User: The target is an isochorismatase-like domain-containing protein from Secundilactobacillus.

Target sequence: MTSSNEQRPALVVLDMIAIAQFLGKHVFRTIDSATFDQAISRNNALISAFSAKGLPVFIMNLELTGLLKSFNGRLFRPLLSNEALAAGTVLAKHGPSGFAQSELYERLTAQNINALYVTGFSTDNAVKKTVADAEQLGFEAVVVKDASLARNSELQAQMIRDFDEVISAERLLRELE

Starting binder sequence: MLFRRRRGGYTREELEEEVREFIRFFGGKGRDRDVEEVLDYMYRQFEEFFDSKEEFKEALMNGEITQDNLMRRLRRRR

Co-folded model of the target and the binder:
Amino acid sequence: MTSSNEQRPALVVLDMIAIAQFLGKHVFRTIDSATFDQAISRNNALISAFSAKGLPVFIMNLELTGLLKSFNGRLFRPLLSNEALAAGTVLAKHGPSGFAQSELYERLTAQNINALYVTGFSTDNAVKKTVADAEQLGFEAVVVKDASLARNSELQAQMIRDFDEVISAERLLRELE
Amino acid sequence: MLFRRRRGGYTREELEEEVREFIRFFGGKGRDRDVEEVLDYMYRQFEEFFDSKEEFKEALMNGEITQDNLMRRLRRRR
Repeated sequence: MTSSNEQRPALVVLDMIAIAQFLGKHVFRTIDSATFDQAISRNNALISAFSAKGLPVFIMNLELTGLLKSFNGRLFRPLLSNEALAAGTVLAKHGPSGFAQSELYERLTAQNINALYVTGFSTDNAVKKTVADAEQLGFEAVVVKDASLARNSELQAQMIRDFDEVISAERLLRELE
Repeated sequence: MLFRRRRGGYTREELEEEVREFIRFFGGKGRDRDVEEVLDYMYRQFEEFFDSKEEFKEALMNGEITQDNLMRRLRRRR
């Protein structure tokens, strides 16, 4: 996608980390390994495509500061490929939203970004809250529906109907070509 | 949302509540069985350093999950 004076987009990838996969499979019991692997693969592809066009990628991962902080390196290890992690900017966040006590807003404004493509886990929490914060802050926010995962398929369908702007990963990849 | 660090360690109830809050962060209900599932998962990440889940939980509550302490435990178990 060739950037214009009207749109300067970034990709924002939320919480594609080991504990999220564990919760989906073993606590919520609604997300199997194949479904999560597909979302990871789509995120890796999107990150590669944004990077190839010189468009910024922010990989926002939860960081704990309290009793559980000793687990940041084990429970919160990224599931994205090493290539994707190298192509993006990895930032810590301290709440569900990508903006929660993070450098995201400062990095977006420093690069004059005005539109966000939002992916990751979970559609009905971190993604929803990031989109809401982004819109309140004046960004256009577009959810990439098949690169995000809700806690279950019913919530995913409901959230996708409720978001103002949604795109498929396939269509977004074509638009970036 | 997360507990602030306190000197002198945490009680069992405080550990469980922090895990419950963590589950709620991802949208779960934080049922007691879910808390135990997450604690089991955490223990399995450090299983080679501890003789039991109870020993692991006590170390966690006391702030003893550090690289130095874990290496000391590993050498002692061998």

Model: All structures and outcomes here are computed by structure prediction, not measured in an experiment.

User: What happens with Y10F, in a binder loop, together with R33E in helix 2?

Model: Computed binding stays about level, so the starting design remains the current lead. Binder Phe10 rests on target Leu67 just as Tyr10 does. Binder Arg33 sits near the like charge of target Arg29, and Glu33 removes that pairing but forms no steady contact in its place. Binder Phe26 also loses touch with target Phe121.

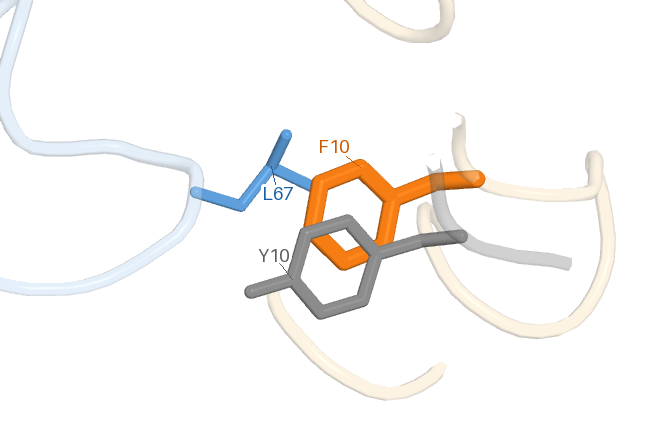
Y10F beside target Leu67, with the old side chain in gray, the new one in orange and target residues in blue. Here and below, any dashes link polar atoms that lie close in one sampled model; only those that persist from model to model count as bonds in the text.

User: What about Y10M combined with E18V in helix 1?

Model: The calculation shows no clear preference, and neither mutation is kept. Originally, binder Tyr10 touches target Leu67, while binder Glu18 hydrogen-bonds to the Leu67 backbone and lies against Leu67 and Leu68. The mutant cannot be placed on the target with confidence, so its contacts are unknown and the comparison is uncertain.

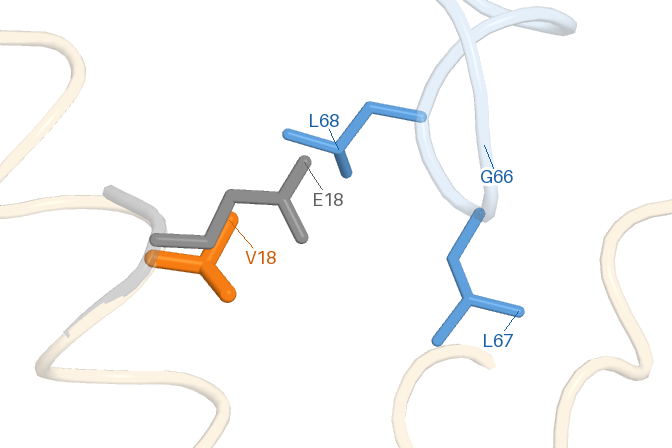
E18V with target Gly66, Leu67 and Leu68.

User: And E18A alone?

Model: This design is predicted to bind more tightly and becomes the current lead. Binder Ala18 gives up the hydrogen bond but still touches target Leu67 and Leu68. A small methyl group may suit these leucines better than a charged carboxylate, which is costly to shield from water. The binder's N-terminus also engages: Leu2 forms backbone hydrogen bonds with target Thr65 and Gly66, and Phe3 meets target Leu62.

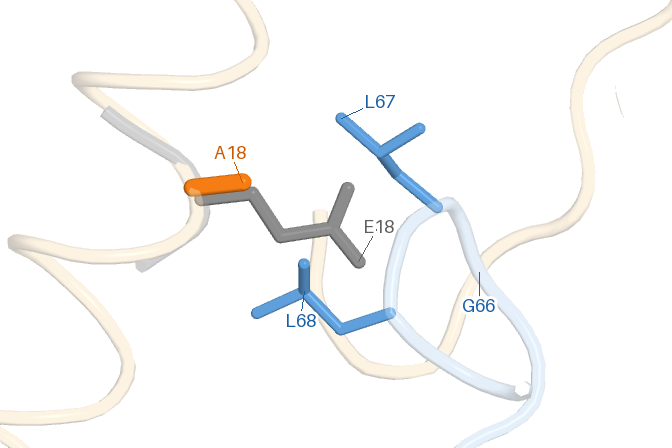
E18A next to target Gly66, Leu67 and Leu68.

User: How does F22I, in helix 1, fare?

Model: The modelled interface improves, and F22I is carried forward. Binder Phe22 contacts target Ile19, Leu64, Leu68, Phe71 and Phe76, whereas Ile22 retains only Leu64, Leu68 and Phe76. However, binder Phe26 now reaches target Asp15 and Ala20, and binder Leu60 reaches Leu68, although the N-terminal contacts disappear. The smaller side chain may let its neighbors settle more closely into this hydrophobic surface.

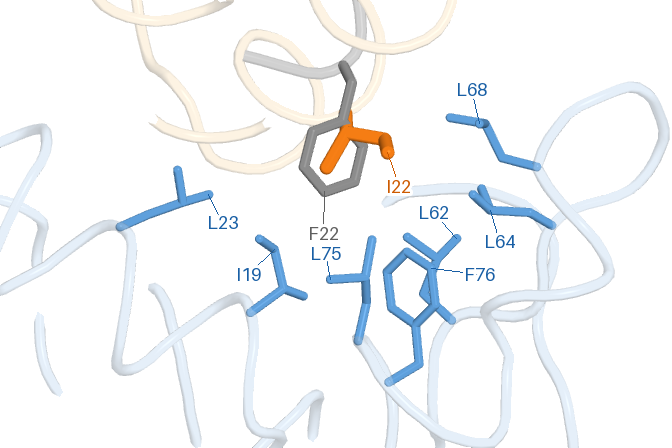
F22I among target Ile19, Leu62, Leu64, Leu68 and Phe76.

User: What does L60M do in helix 3?

Model: Predicted binding hardly changes, so Leu60 stays. Binder Leu60 lies against target Leu67, Leu68 and Phe71, while Met60 touches only Phe71. The flexible methionine keeps the site nonpolar, which may be why the lost contacts cost so little.

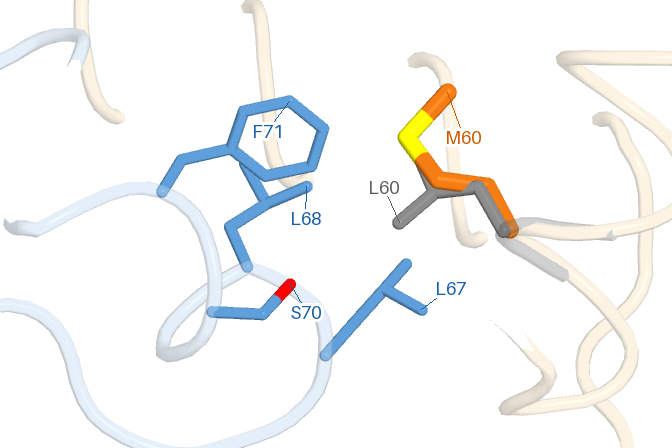
L60M with target Leu67, Leu68, Ser70 and Phe71.

User: What if helix 1 carries F25Y?

Model: The modelled interface is about as good as before, and the mutation is dropped. Binder Phe25 sits on target Leu62 and Pro96, with its backbone hydrogen-bonded to Asn125. Tyr25 preserves all this, touches Asp15 and Gly95, and adds hydrogen bonds to Asp15, Lys93 and the Gly95 backbone. The new bonds may only repay the cost of taking polar groups out of water, and binder Phe26 loses its contact with target Leu62.

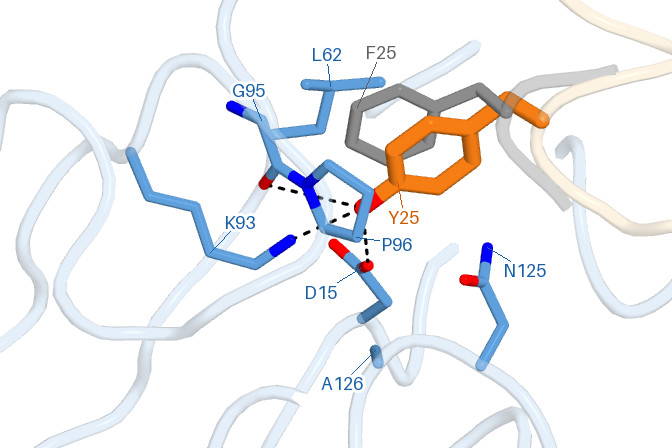
F25Y surrounded by target Asp15, Leu62, Lys93, Gly95, Pro96 and Asn125.

User: How does Y10F do by itself on the current lead?

Model: It is essentially neutral in the calculation and is not adopted. Either ring at binder position 10 leans on target Leu67, which suggests that the tyrosine hydroxyl contributes little.

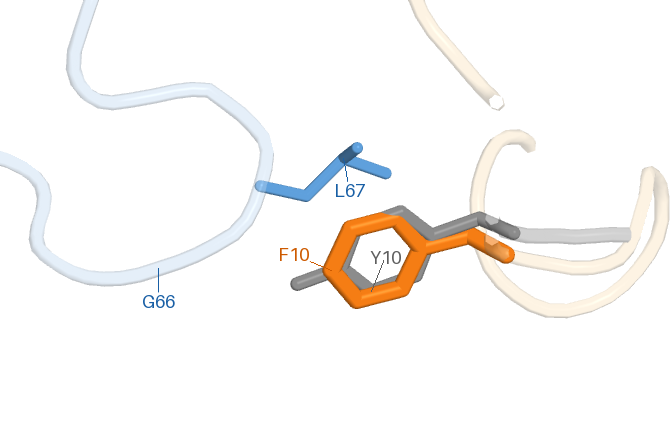
Y10F near target Gly66 and Leu67.

User: What about the neighboring helix 1 mutations F25M and F26W together?

Model: The pair is predicted to impair binding, so the current lead stands. Binder Met25 retains the contacts of Phe25. Binder Phe26 nestles among target Asp15, Ile19, Ala20, Leu23, Leu62 and Phe121. Trp26 loses Ala20, gains Ile17, and hydrogen-bonds to Asp15 and the Phe121 backbone. The contacts alone do not explain the decline. The larger indole may strain the pocket, but this design cannot separate the two mutations.

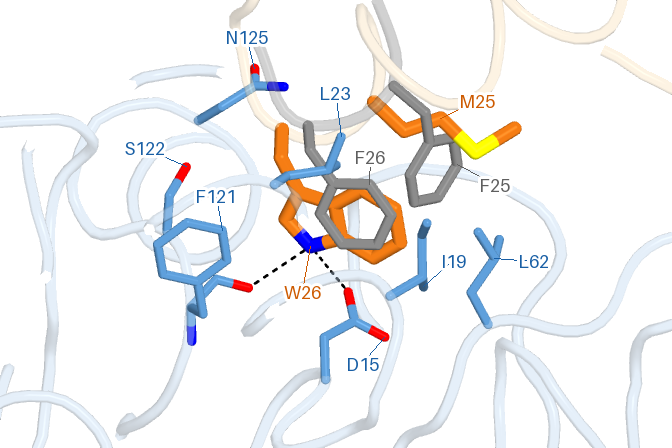
F26W and F25M with target Asp15, Ile19, Leu23, Leu62, Phe121 and Asn125.

User: And E14R with F26S, both in helix 1?

Model: Computed binding goes down sharply, and both are discarded. Binder Glu14 only grazes target Leu67, and Arg14 has no steady partner. Binder Ser26 loses all the pocket contacts of Phe26 and touches only target Phe28, while the backbone of binder Arg24 gains a hydrogen bond to target Asn125. Emptying a largely hydrophobic pocket is the likelier cause, though E14R may contribute.

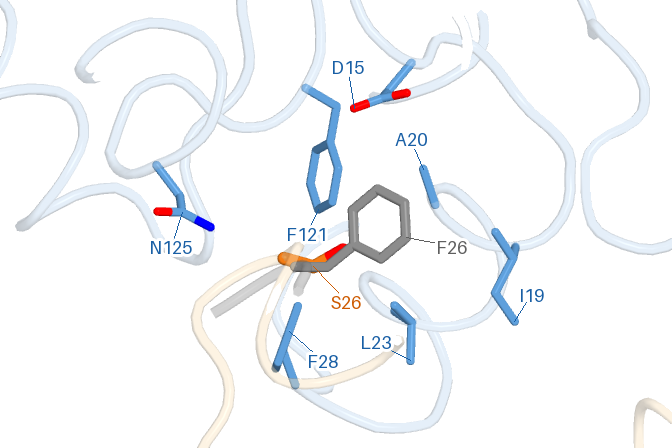
F26S with target Asp15, Ile19, Ala20, Leu23, Phe28 and Phe121.

User: What comes of E37L and F46Y in helix 2?

Model: The calculation favors this design, which takes over as the current lead. Binder Glu37 forms a salt bridge with target Arg29, and Leu37 trades it for nonpolar contact with target Phe22 and Val27. Binder Tyr46 keeps the contacts of Phe46 with target Phe71 and Arg74 and adds a hydrogen bond to the Ser70 backbone. Binder Gln45 also settles against Arg74. Covering more hydrophobic surface and anchoring the ring could each help, so neither mutation gets sole credit.

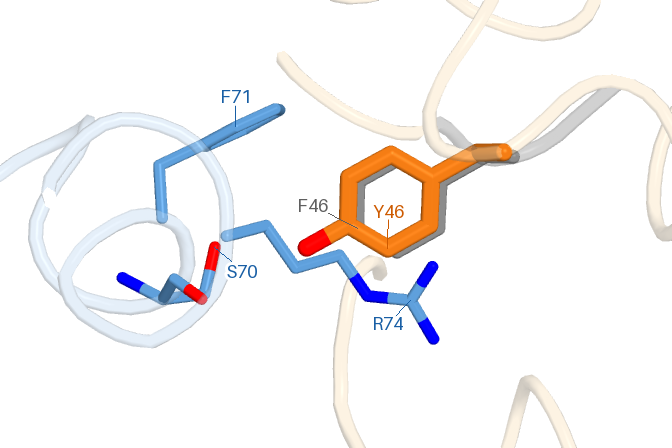
F46Y beside target Ser70, Phe71 and Arg74.

User: Does E14Q, in helix 1, make a difference?

Model: Hardly any to predicted binding, so Glu14 stays. Glutamate and glutamine both just brush target Leu67, suggesting that this binder position is too peripheral for its negative charge to matter. Elsewhere, binder Tyr46 picks up a hydrogen bond to target Arg74.

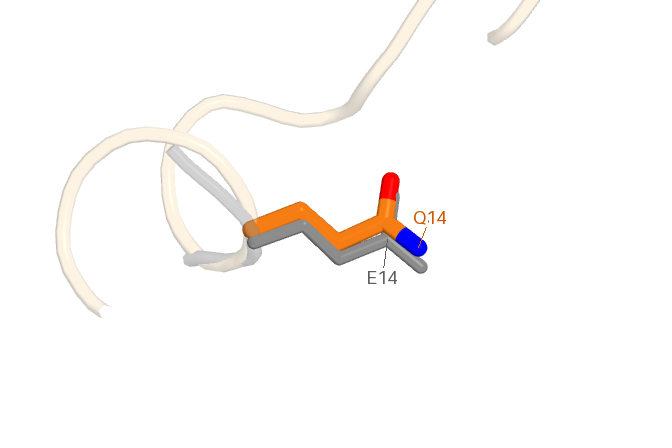
E14Q, with no target residue close enough to be drawn.

User: What about I65M, in the loop after helix 3?

Model: The modelled interface holds roughly steady, and the mutation is left out. Binder Ile65 rests against target Ser70, which Met65 only skims, and the bond from binder Tyr46 to target Arg74 appears again. Close packing against this small polar residue seems to matter little.

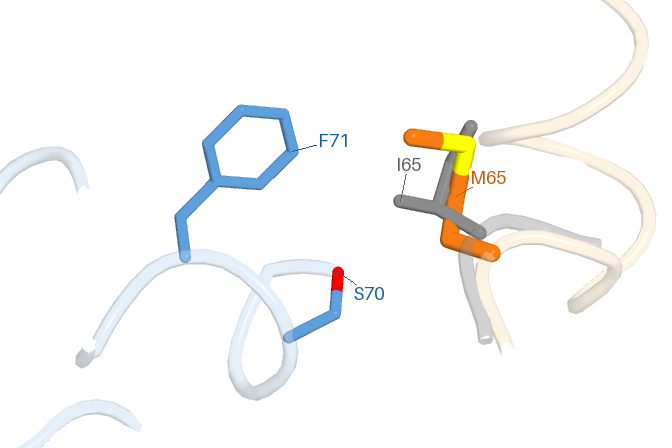
I65M near target Ser70 and Phe71.

User: How does G27A fare, in the loop after helix 1?

Model: The design is predicted to bind much more weakly, so Gly27 is retained. Binder Ala27 keeps glycine's backbone hydrogen bond to target Arg151 and adds contact with target Phe28, and binder Tyr46 again bonds to target Arg74. These contacts do not account for the drop. Glycine can adopt backbone angles that are unfavorable for alanine, so the loop may need that freedom, or may lack room for a methyl group.

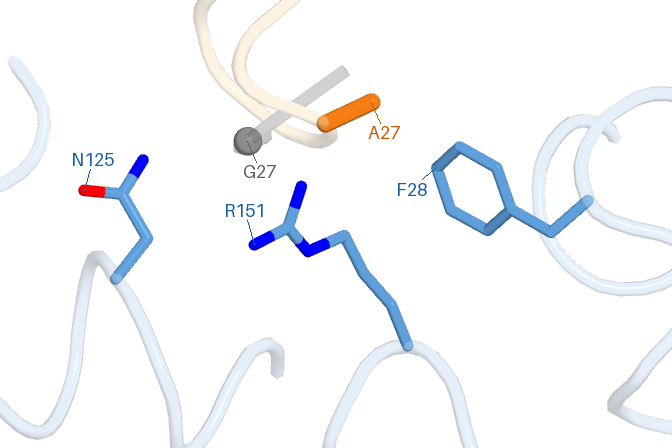
G27A with target Phe28, Asn125 and Arg151.

User: What happens when helix 1 has both I22M and F25M?

Model: Computed binding is about the same, and neither is carried forward. Binder Met22 keeps target Leu64 and Phe76 but exchanges Leu68 for Ile19. Binder Met25 holds on to target Leu62 and the backbone bond to Asn125, while losing Gly95 and Pro96. Nearby, binder Val19 replaces Leu60 against target Leu68, and binder Phe26 slips off Ala20. Both sites appear to accept a flexible hydrophobe, which points to F26W as the likelier problem in the earlier pair with F25M.

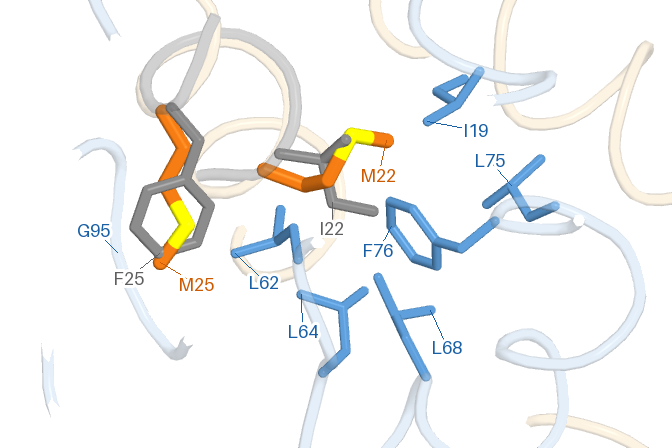
I22M and F25M among target Ile19, Leu62, Leu64, Leu68, Phe76 and Gly95.

User: And L15M, also in helix 1?

Model: It is neither favored nor disfavored to any clear degree, so the current lead is unchanged. Binder Leu15 and Met15 both touch target Leu67, and their similar size and nonpolar character probably make them interchangeable here.

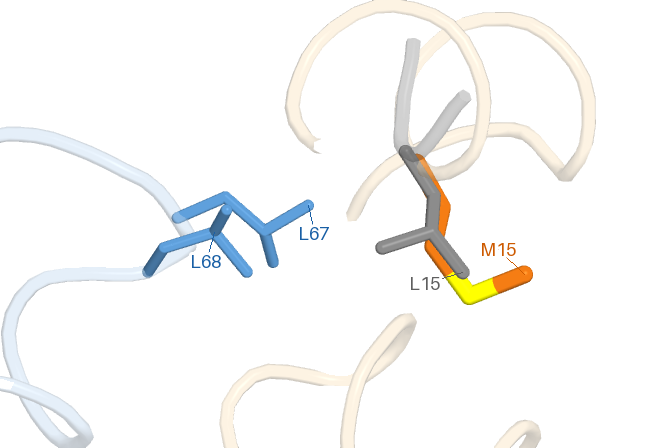
L15M next to target Leu67 and Leu68.

User: What does F26S do when paired with V38F in helix 2?

Model: The modelled interface deteriorates severely, and the pair is dropped. In the current lead, binder Phe26 fills its pocket and binder Val38 lightly touches target Ile19, Phe22, Leu23 and Val27. The mutant has no reliable placement, so its contacts cannot be read. Both designs with Ser26 fare far worse, which implicates the lost hydrophobic bulk, although Phe38 could add crowding of its own.

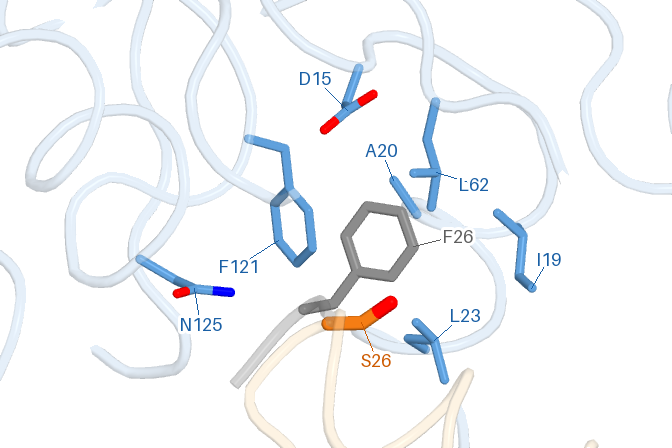
F26S with target Asp15, Ile19, Ala20, Leu23, Leu62 and Phe121.

User: What about F26L?

Model: Predicted binding is largely unaffected, and Phe26 stays. Binder Leu26 still meets target Asp15, Ile19, Leu23 and Leu62, though not Ala20 or Phe121, and binder Val38 closes in on Ile19. Binder Tyr46 switches its hydrogen bond from target Ser70 to Arg74, while binder Gln45 stops packing against Arg74. Alongside the serine and tryptophan designs, this suggests that the pocket needs a medium-to-large hydrophobe, not necessarily an aromatic one.

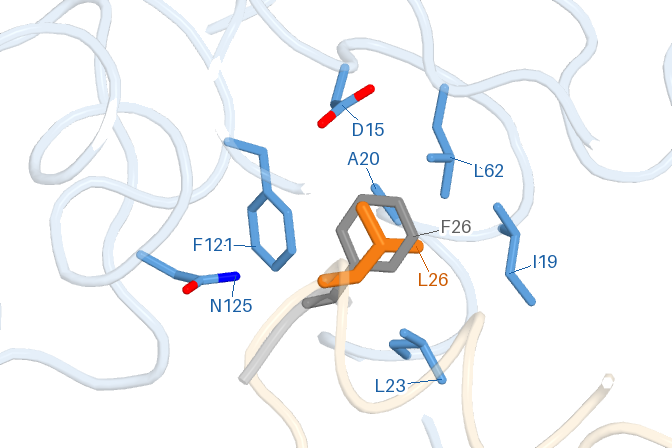
F26L amid target Asp15, Ile19, Ala20, Leu23, Leu62 and Phe121.

User: How do M1S, at the binder's N-terminus, and L60I, in helix 3, fare together?

Model: Computed binding goes up, making this the current lead. Neither Met1 nor Ser1 contacts the target steadily. Binder Leu60 touches target Leu68 and Phe71 at this stage, whereas Ile60 touches Leu67 and Phe71. Binder Ile65 also gains Phe71, while binder Ile22 loses Leu68 and binder Tyr46 loses its bond to the Ser70 backbone. Isoleucine's branched shape may fit this patch better than leucine or methionine, but an indirect effect of M1S cannot be excluded.

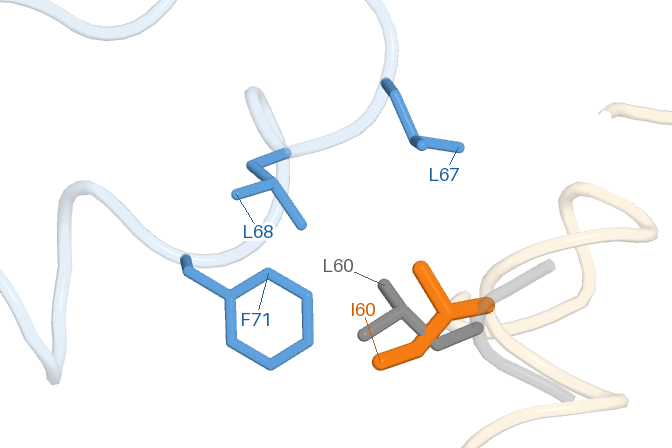
L60I with target Leu67, Leu68 and Phe71.

User: Which design is best overall?

Model: The one carrying M1S, E18A, F22I, E37L, F46Y and L60I. It is predicted to bind far more tightly than the starting design, and its interface is modelled with confidence.

Final sequence: SLFRRRRGGYTREELEEAVREIIRFFGGKGRDRDVELVLDYMYRQYEEFFDSKEEFKEAIMNGEITQDNLMRRLRRRR

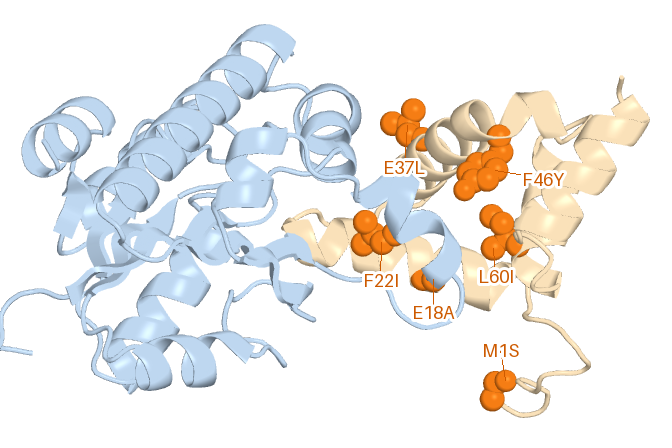
The final complex, with the target in pale blue, the binder in pale orange and side chains that differ from the start as orange spheres.

User: So what does this target want from a binder?

Model: The predictions favor well-fitted nonpolar side chains. Binder position 26 should fill the pocket lined by target Ile19, Leu23, Leu62 and Phe121 with phenylalanine or leucine. Next to it, glycine is preferred at 27, where the backbone bonds to target Arg151. Position 25 covers target Leu62, bonds through its backbone to Asn125, and accepts phenylalanine, tyrosine or methionine.

Along the target's Leu64, Leu67, Leu68 and Phe76, the calculation favors alanine over glutamate at binder position 18 and isoleucine over phenylalanine at 22, with tolerant hydrophobic positions at 10 and 15. Binder Met42, Tyr46, Phe56, Ile60 and Ile65 gather around target Phe71, while binder Tyr41 covers target Ile19, Phe22 and Leu75. Tyr46 and Leu37 are supported only as a pair, and Ile60 only alongside Ser1. Positions 41, 42 and 56 are not varied, so their preferences are unknown.

The predictions argue against alanine at 27, serine at 26 and probably tryptophan at 26. Extra hydrogen bonds are no guarantee of better computed binding, and the charge changes at peripheral positions 14 and 33 show no benefit.